The target is a bacterial DUF2188 domain-containing protein.

Target sequence: MVSDAVELFVLRNGDRWTVMSDGIVRGRFDYKIDAEEAAIRMAKGARAKGRPSGVMSPDGGSQMRQVWPN

Starting nanobody, numbered sequentially along the chain: DVQLVESGGGLVQAGGSLRLSCAASGFTVSSAFMYWGRQAPGKGREWVSGIFGDDGITAYASSVKGRFTISRDNAKNTLYLQMNNLKPEDTALYYCVKFGFDGIGPLTESDDLAYWGQGTQVTVSS

Predicted starting complex, target first:
Amino acid sequence: MVSDAVELFVLRNGDRWTVMSDGIVRGRFDYKIDAEEAAIRMAKGARAKGRPSGVMSPDGGSQMRQVWPN
Amino acid sequence: DVQLVESGGGLVQAGGSLRLSCAASGFTVSSAFMYWGRQAPGKGREWVSGIFGDDGITAYASSVKGRFTISRDNAKNTLYLQMNNLKPEDTALYYCVKFGFDGIGPLTESDDLAYWGQGTQVTVSS
Repeated sequence: MVSDAVELFVLRNGDRWTVMSDGIVRGRFDYKIDAEEAAIRMAKGARAKGRPSGVMSPDGGSQMRQVWPN
Repeated sequence: DVQLVESGGGLVQAGGSLRLSCAASGFTVSSAFMYWGRQAPGKGREWVSGIFGDDGITAYASSVKGRFTISRDNAKNTLYLQMNNLKPEDTALYYCVKFGFDGIGPLTESDDLAYWGQGTQVTVSS
């Protein structure tokens, strides 16, 4: 049986940044880079448990891009 | 009460198009964090495309980027997924998800923080 994929989203919410997956907040951060680092750590953890995973983060445009794996 | 009702699925030949709808009630889609997911027979669930917050930042899985477009009609309180150039591997139950999160508070492992529709079947024949 194939495990569910896990996508970590780095999302701006007001002046803060959140990491979200599966509809659940995984963390809140003052800075985007800290949110990205945490999301990457979580994505790596998911892969260690056999779940496909990645991290999406905005790059200033209207769309997000995959920032990990890069 | 949050409710999500998907529609627009069906049988279509490869190369064809479908537009899925997710009619929402109990919240305003214009500021919500929402995504489309799918589950193919015998496979795990995967995310497909999301649209997030009032500035409408979008995201796409690499397998659908360039073929699928997520959008919303705030006046109809409805989320859409336009699917073009469909392939047999796009065959799945497609469902919309609304994050229940309010942006504050500790993380939980409960699915009570997310709302799921029942899904609409998309079948792409060769």

All structures here were computed, and every effect on binding comes from calculation rather than experiment.

The first candidate combined F33I, F52L and L107I. The binder's Phe33 (CDR1) had rested on target Leu11, Phe52 (CDR2) on target Phe9, Leu11 and Met64, and Leu107 (CDR3) on target Val25. Predicted affinity decreased sharply. No reliable binding mode emerged, perhaps because smaller aliphatic side chains covered this hydrophobic patch less well than the rings. The starting design remained the reference.

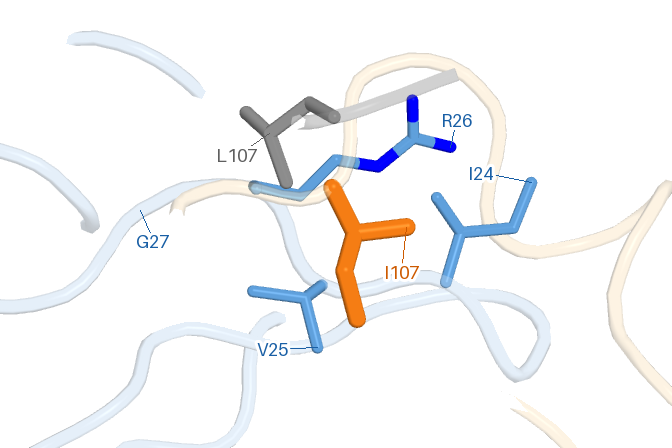
L107I, laid onto the reference pose near target Ile24, Val25 and Arg26, with the old side chain gray, the new one orange and the target's residues blue. The close-ups each come from a single predicted structure, whose polar contacts are dashed; the text goes by what most predictions agree on, which may be fewer bonds.

Next came F52V, T58M and F101M. Besides Phe52, these replaced Thr58 (CDR2), whose backbone hydrogen-bonded to those of target Ser62 and Met64, and Phe101 (CDR3), which lay against target Met20 and Val25. The set was predicted to be very damaging. The complex could not be modelled with confidence, and losing aromatic surface was again a plausible cause.

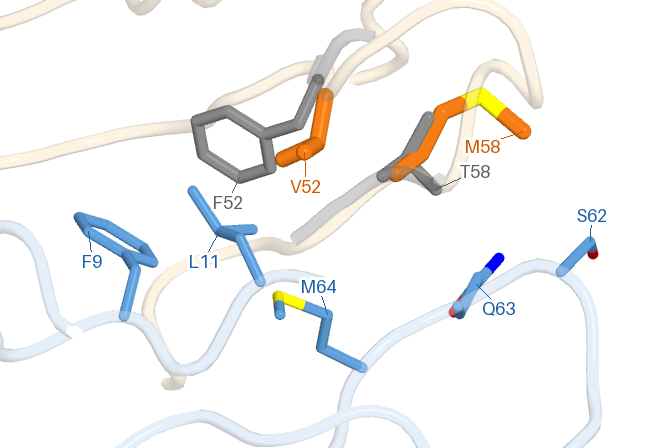
F52V and T58M, laid onto the reference pose beside target Phe9, Leu11, Ser62 and Met64.

Another candidate paired F101M with A59I, at a CDR2 alanine that touched target Met64. This was predicted to weaken binding greatly. With no dependable pose, either the missing ring or extra bulk at 59 could have been responsible.

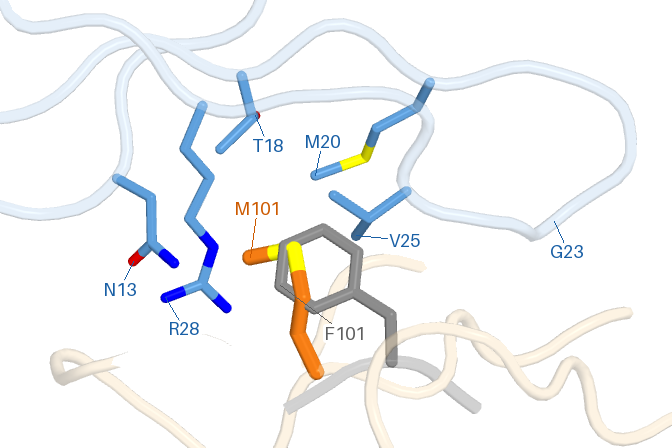
F101M near target Asn13, Met20 and Val25.

F33Y and G105S changed the ring on target Leu11 and a CDR3 glycine with no consistent contact. The pair was predicted to be advantageous and became the reference. Tyr33 kept Leu11 and also reached target Met20, Ser105 grazed target Asn13, and the backbone of binder Gly103 gained a hydrogen bond to Asn13. Broader packing and a better-placed loop may both have contributed.

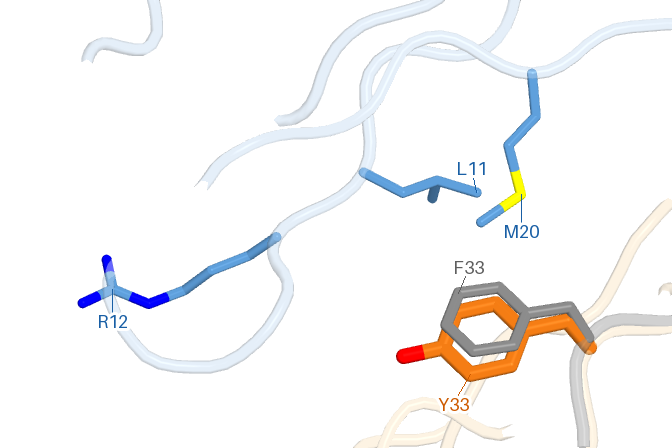
F33Y beside target Leu11, Arg12 and Met20.

T58K and F99L altered the backbone-bonded Thr58 and a CDR3 ring lying on target Met20 and Gly23. They were predicted to destabilize the complex severely. Both new residues kept those contacts, and binder Gly103 gained a backbone bond to target Gly14. However, framework Trp47 lost its hydrogen bond to target Glu7, and binder Ile57 left target Pro58, suggesting that the binder had shifted.

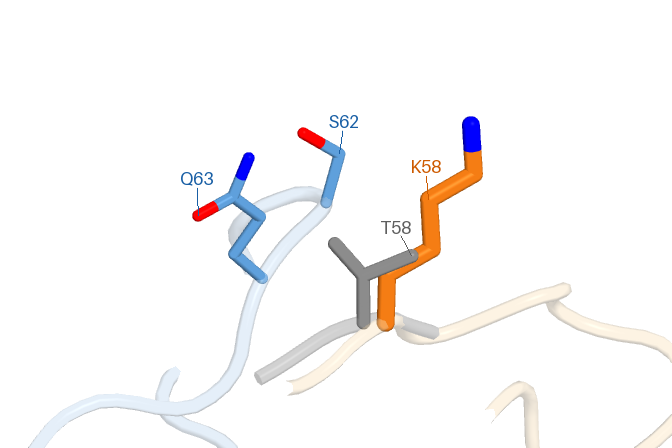
T58K next to target Ser62 and Gln63.

In the candidate with Y35F and G103L, the original CDR1 tyrosine had only brushed target Asp22 and Gly23, while Gly103 supplied the backbone bond to target Asn13. These swaps were expected to hurt. Neither new residue held a consistent contact. Glycine can adopt backbone angles that leucine cannot, which may explain the lost bond.

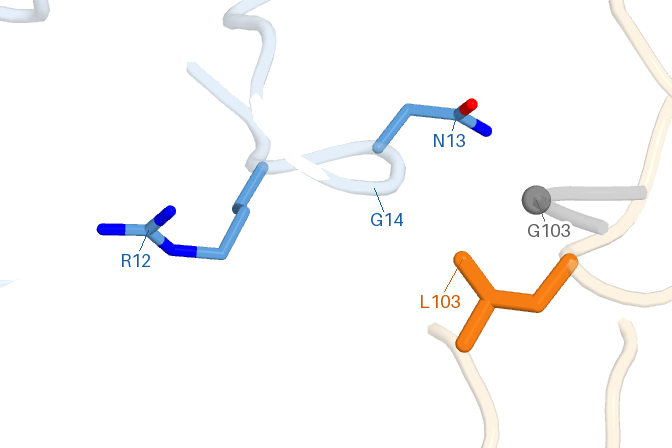
G103L near target Arg12, Asn13 and Gly14.

I104S and L107E replaced hydrophobic CDR3 residues: Ile104 had no stable partner, and Leu107 now lay against target Arg28. Predicted affinity increased, so both were carried forward. Glu107 kept the packing and added a salt bridge to Arg28, while Ser104 lightly touched target Asn13. Polar side chains probably suited this polar edge of the site better.

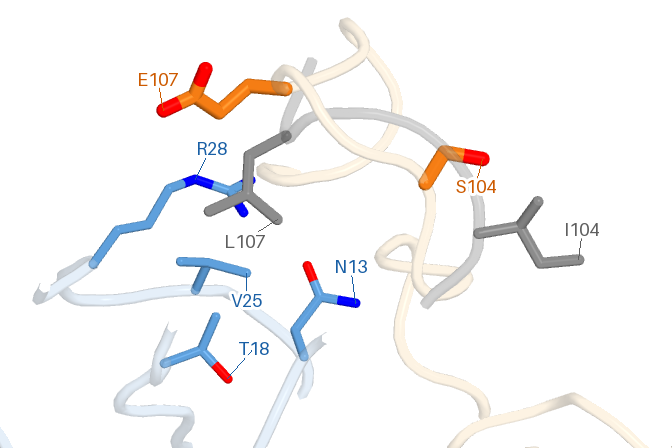
L107E and I104S with target Asn13, Val25 and Arg28.

V97L, F99S and F101W were then tried together in CDR3. Val97 had skimmed target Gly23, Phe99 had covered target Met20, Gly23 and Ile24, and Phe101 had met target Asn13, Met20 and Val25. The combination was predicted to strengthen binding and became the new reference. Leu97 reached target Asp22, Ser99 hydrogen-bonded to the Gly23 backbone, and Trp101 extended its coverage to target Leu11 and Thr18, although binder Glu107 stopped packing against target Arg28. Shrinking 99 may have made room for the larger ring at 101.

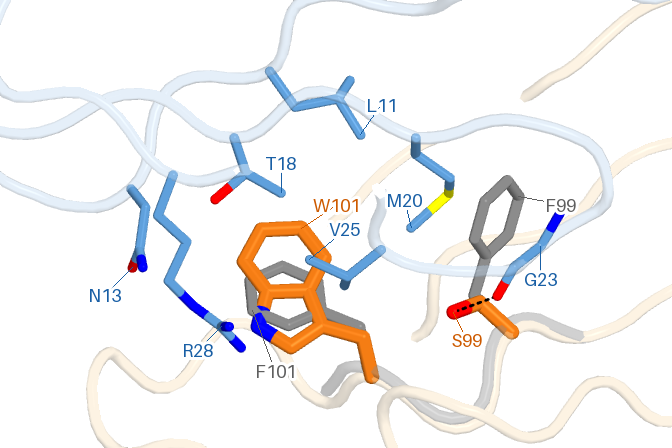
F101W and F99S among target Leu11, Thr18, Met20, Gly23 and Val25.

Y35P and S105R followed. Binder Tyr35 by now sat against target Phe9, Met20 and Gly23, whereas Ser105 just grazed target Asn13 and Arg28. The predicted damage was severe. No credible pose was found. Proline could have disrupted the binder's strand while removing a ring, and arginine could have repelled Arg28.

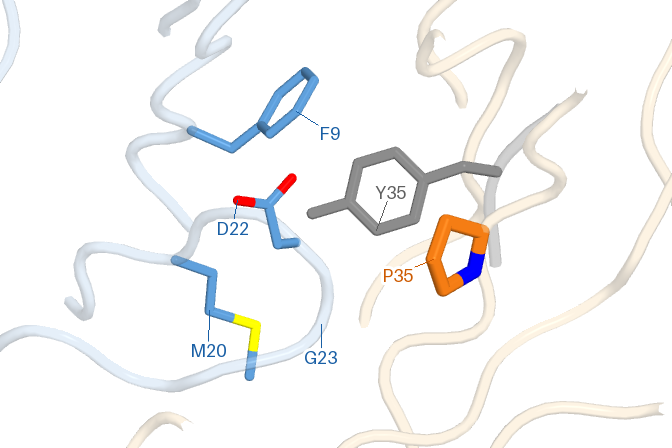
Y35P near target Phe9, Met20 and Gly23.

Y35F was revisited alongside I57V and S104L. Ile57 (CDR2) had contacted target Pro58, Gln63 and Met64, and Ser104 had a backbone bond to target Asn13. The swaps were predicted to be tolerated, with no real change, and the reference stayed. Phe35 retained target Phe9 and Met20, Val57 retained only Met64, and Leu104 lost its contact. Binder Tyr33 slipped off Met20, while Pro106 gained packing on target Arg28. The Tyr35 hydroxyl thus seemed dispensable, casting more suspicion on G103L in the earlier pairing.

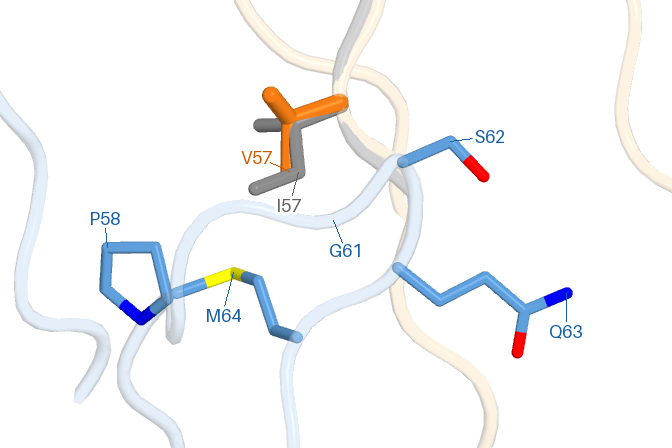
I57V beside target Pro58, Gln63 and Met64.

A59V and S99I enlarged the alanine on target Met64 and the serine bonded to target Gly23. They were expected to hurt badly. Val59 added contacts with target Phe9 and Met56, but Ile99 could not supply the side-chain hydrogen bond. Framework Arg45 also lost its packing on target Asp4 and its backbone bond to target Ala5. The extra bulk may have pushed the binder out of position.

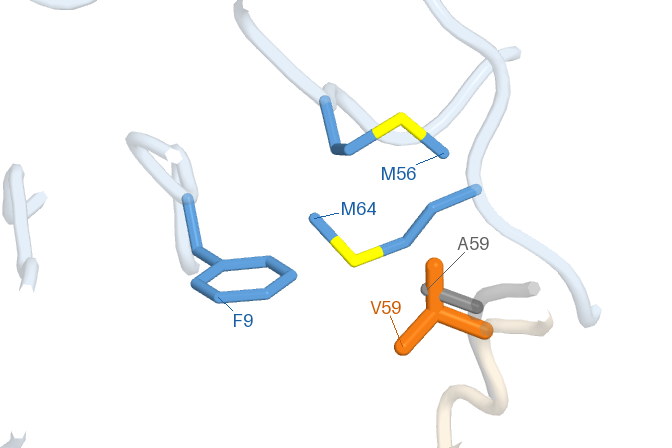
A59V with target Phe9, Met56 and Met64.

Y33Q, F52L and P106W replaced the two rings meeting at target Leu11 and a CDR3 proline at the fringe of target Arg28. A large decrease in affinity was predicted. The pose was again uncertain, as in every candidate that gave up Phe52, though that swap was never tested alone.

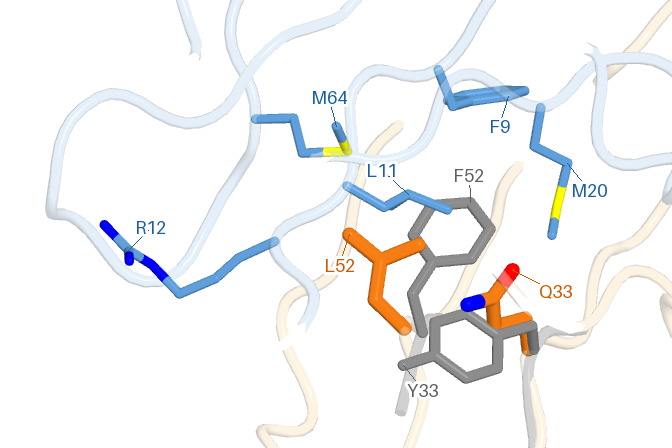
F52L and Y33Q, laid onto the reference pose by target Phe9, Leu11, Met20 and Met64.

G56S and T58G both fell in CDR2. Gly56 had hardly touched target Ser62, while Thr58 paired backbones with target Ser62 and Met64 and made a further bond to the Ser62 backbone. The swaps were predicted to destabilize the complex greatly. No trustworthy pose resulted. Glycine may have loosened the strand pairing, or serine may have strained the preceding turn.

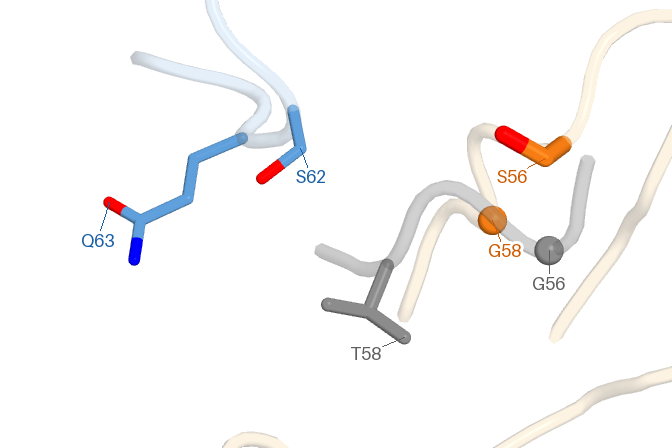
T58G and G56S near target Ser62 and Gln63.

Y33S, S99T and P106Y changed the binder residues on target Leu11 and Met20, on Met20 and Gly23, and near Arg28, respectively. This set was predicted to weaken binding substantially. Tyr106 packed against Arg28, but Ser33 had no lasting contact, and Thr99 missed the Gly23 hydrogen bond despite its hydroxyl. Binder Leu97, Trp101 and Asp111 also lost interactions, suggesting that the disturbance spread through CDR3.

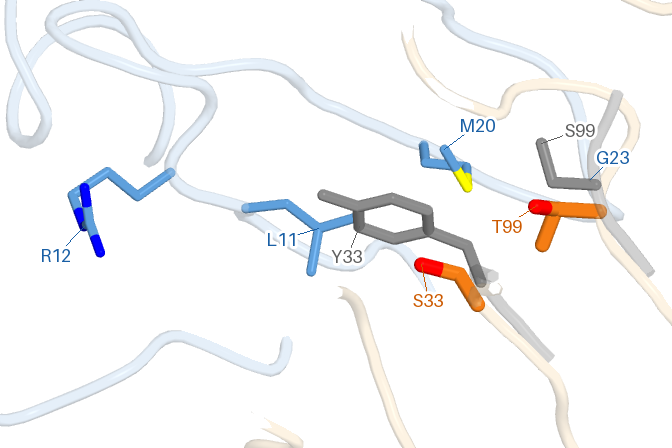
S99T and Y33S with target Leu11, Met20 and Gly23.

Y33W and L97F enlarged Tyr33, on target Leu11 and Met20, and Leu97, on target Asp22. They were predicted to be highly damaging. Trp33 spread onto target Asn13 and Thr18, but binder Trp101 lost Leu11 and Thr18, binder Ser99 lost Met20, and Phe97 found no regular partner. The two tryptophans probably competed for the same surface.

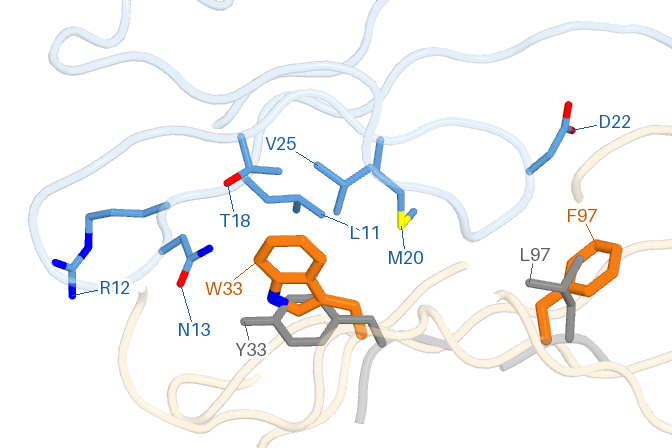
Y33W and L97F near target Leu11, Thr18, Met20 and Asp22.

S99L and W101F replaced the serine bonded to target Gly23 and the ring spanning target Leu11, Asn13, Thr18, Met20 and Val25. Predicted affinity decreased steeply. Leu99 lacked the hydrogen bond, Phe101 and binder Tyr33 both left Met20, and binder Arg45 loosened its hold on target Asp4 and Ala5. New polar contacts, including a salt bridge from binder Asp55 to target Arg12, apparently could not compensate.

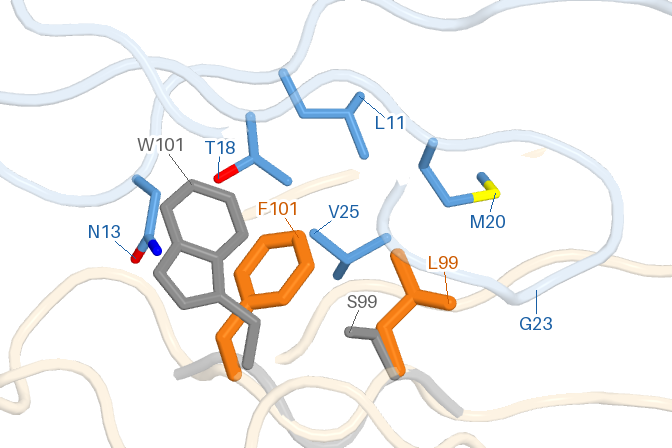
W101F and S99L, with the old binder laid onto the new pose, near target Met20, Gly23 and Val25.

S105D and E107N changed binder residues that both lay only loosely against target Arg28, with Ser105 also near target Asn13. They were expected to neither help nor hurt, so the reference was kept. Asp105 formed a salt bridge with target Arg16, Asn107 hydrogen-bonded to Arg28, and binder Gly103 bonded to Asn13. Such peripheral bonds may barely repay the cost of displacing water.

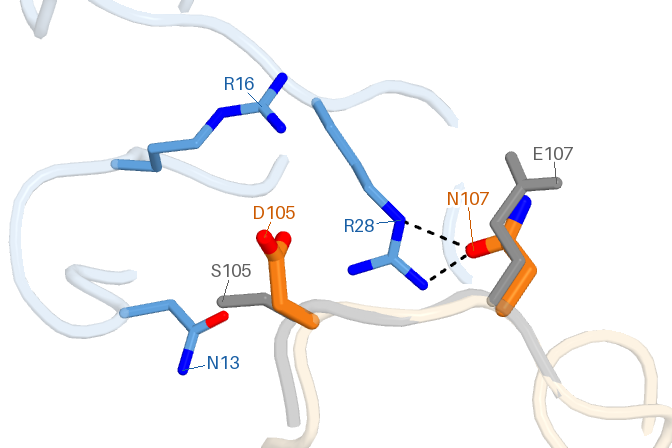
S105D and E107N with target Asn13, Arg16 and Arg28.

The best design overall carried F33Y, V97L, F99S, F101W, I104S, G105S and L107E. It had a confidently modelled interface and was predicted to bind far more strongly than the start.

Final sequence: DVQLVESGGGLVQAGGSLRLSCAASGFTVSSAYMYWGRQAPGKGREWVSGIFGDDGITAYASSVKGRFTISRDNAKNTLYLQMNNLKPEDTALYYCLKSGWDGSSPETESDDLAYWGQGTQVTVSS

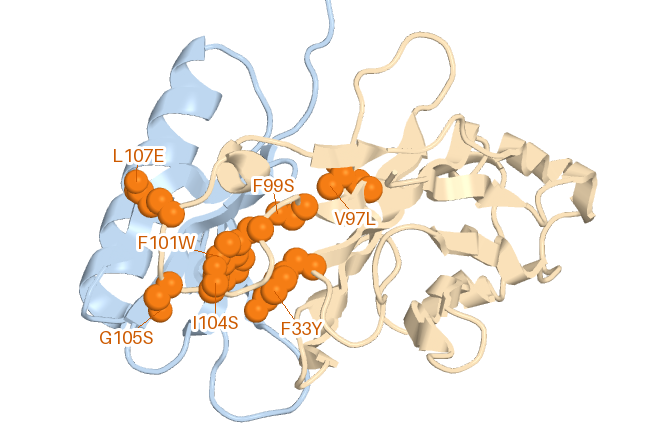
The whole final complex, with the target pale blue, the binder pale orange and the changed side chains as orange spheres.

For this target, the predictions favor aromatic coverage of the strand surface formed by Phe9, Leu11, Met20 and Val25. On the binder, that means Tyr33, Phe52 and Trp101, plus tyrosine or phenylalanine at 35. Next to Trp101, they favor a small serine at 99 to bond with the target's Gly23 backbone, and leucine at 97. Around this core, they favor keeping binder Thr58 paired with target Ser62 and Met64, a small Ala59, framework Arg45 at target Asp4, and Trp47 at target Glu7 and Phe9. Near target Asn13 and Arg28, they support binder Gly103 and Asp111, with some freedom at 104, 105 and 107, where extra polar bonds did not always improve predicted binding.

They argue against removing the central rings, putting tryptophan at 33 beside Trp101, enlarging Ala59 or Ser99, and placing proline at 35. Since every swap was made in combination, these preferences are inferences from recurring patterns, and no single swap's effect was isolated.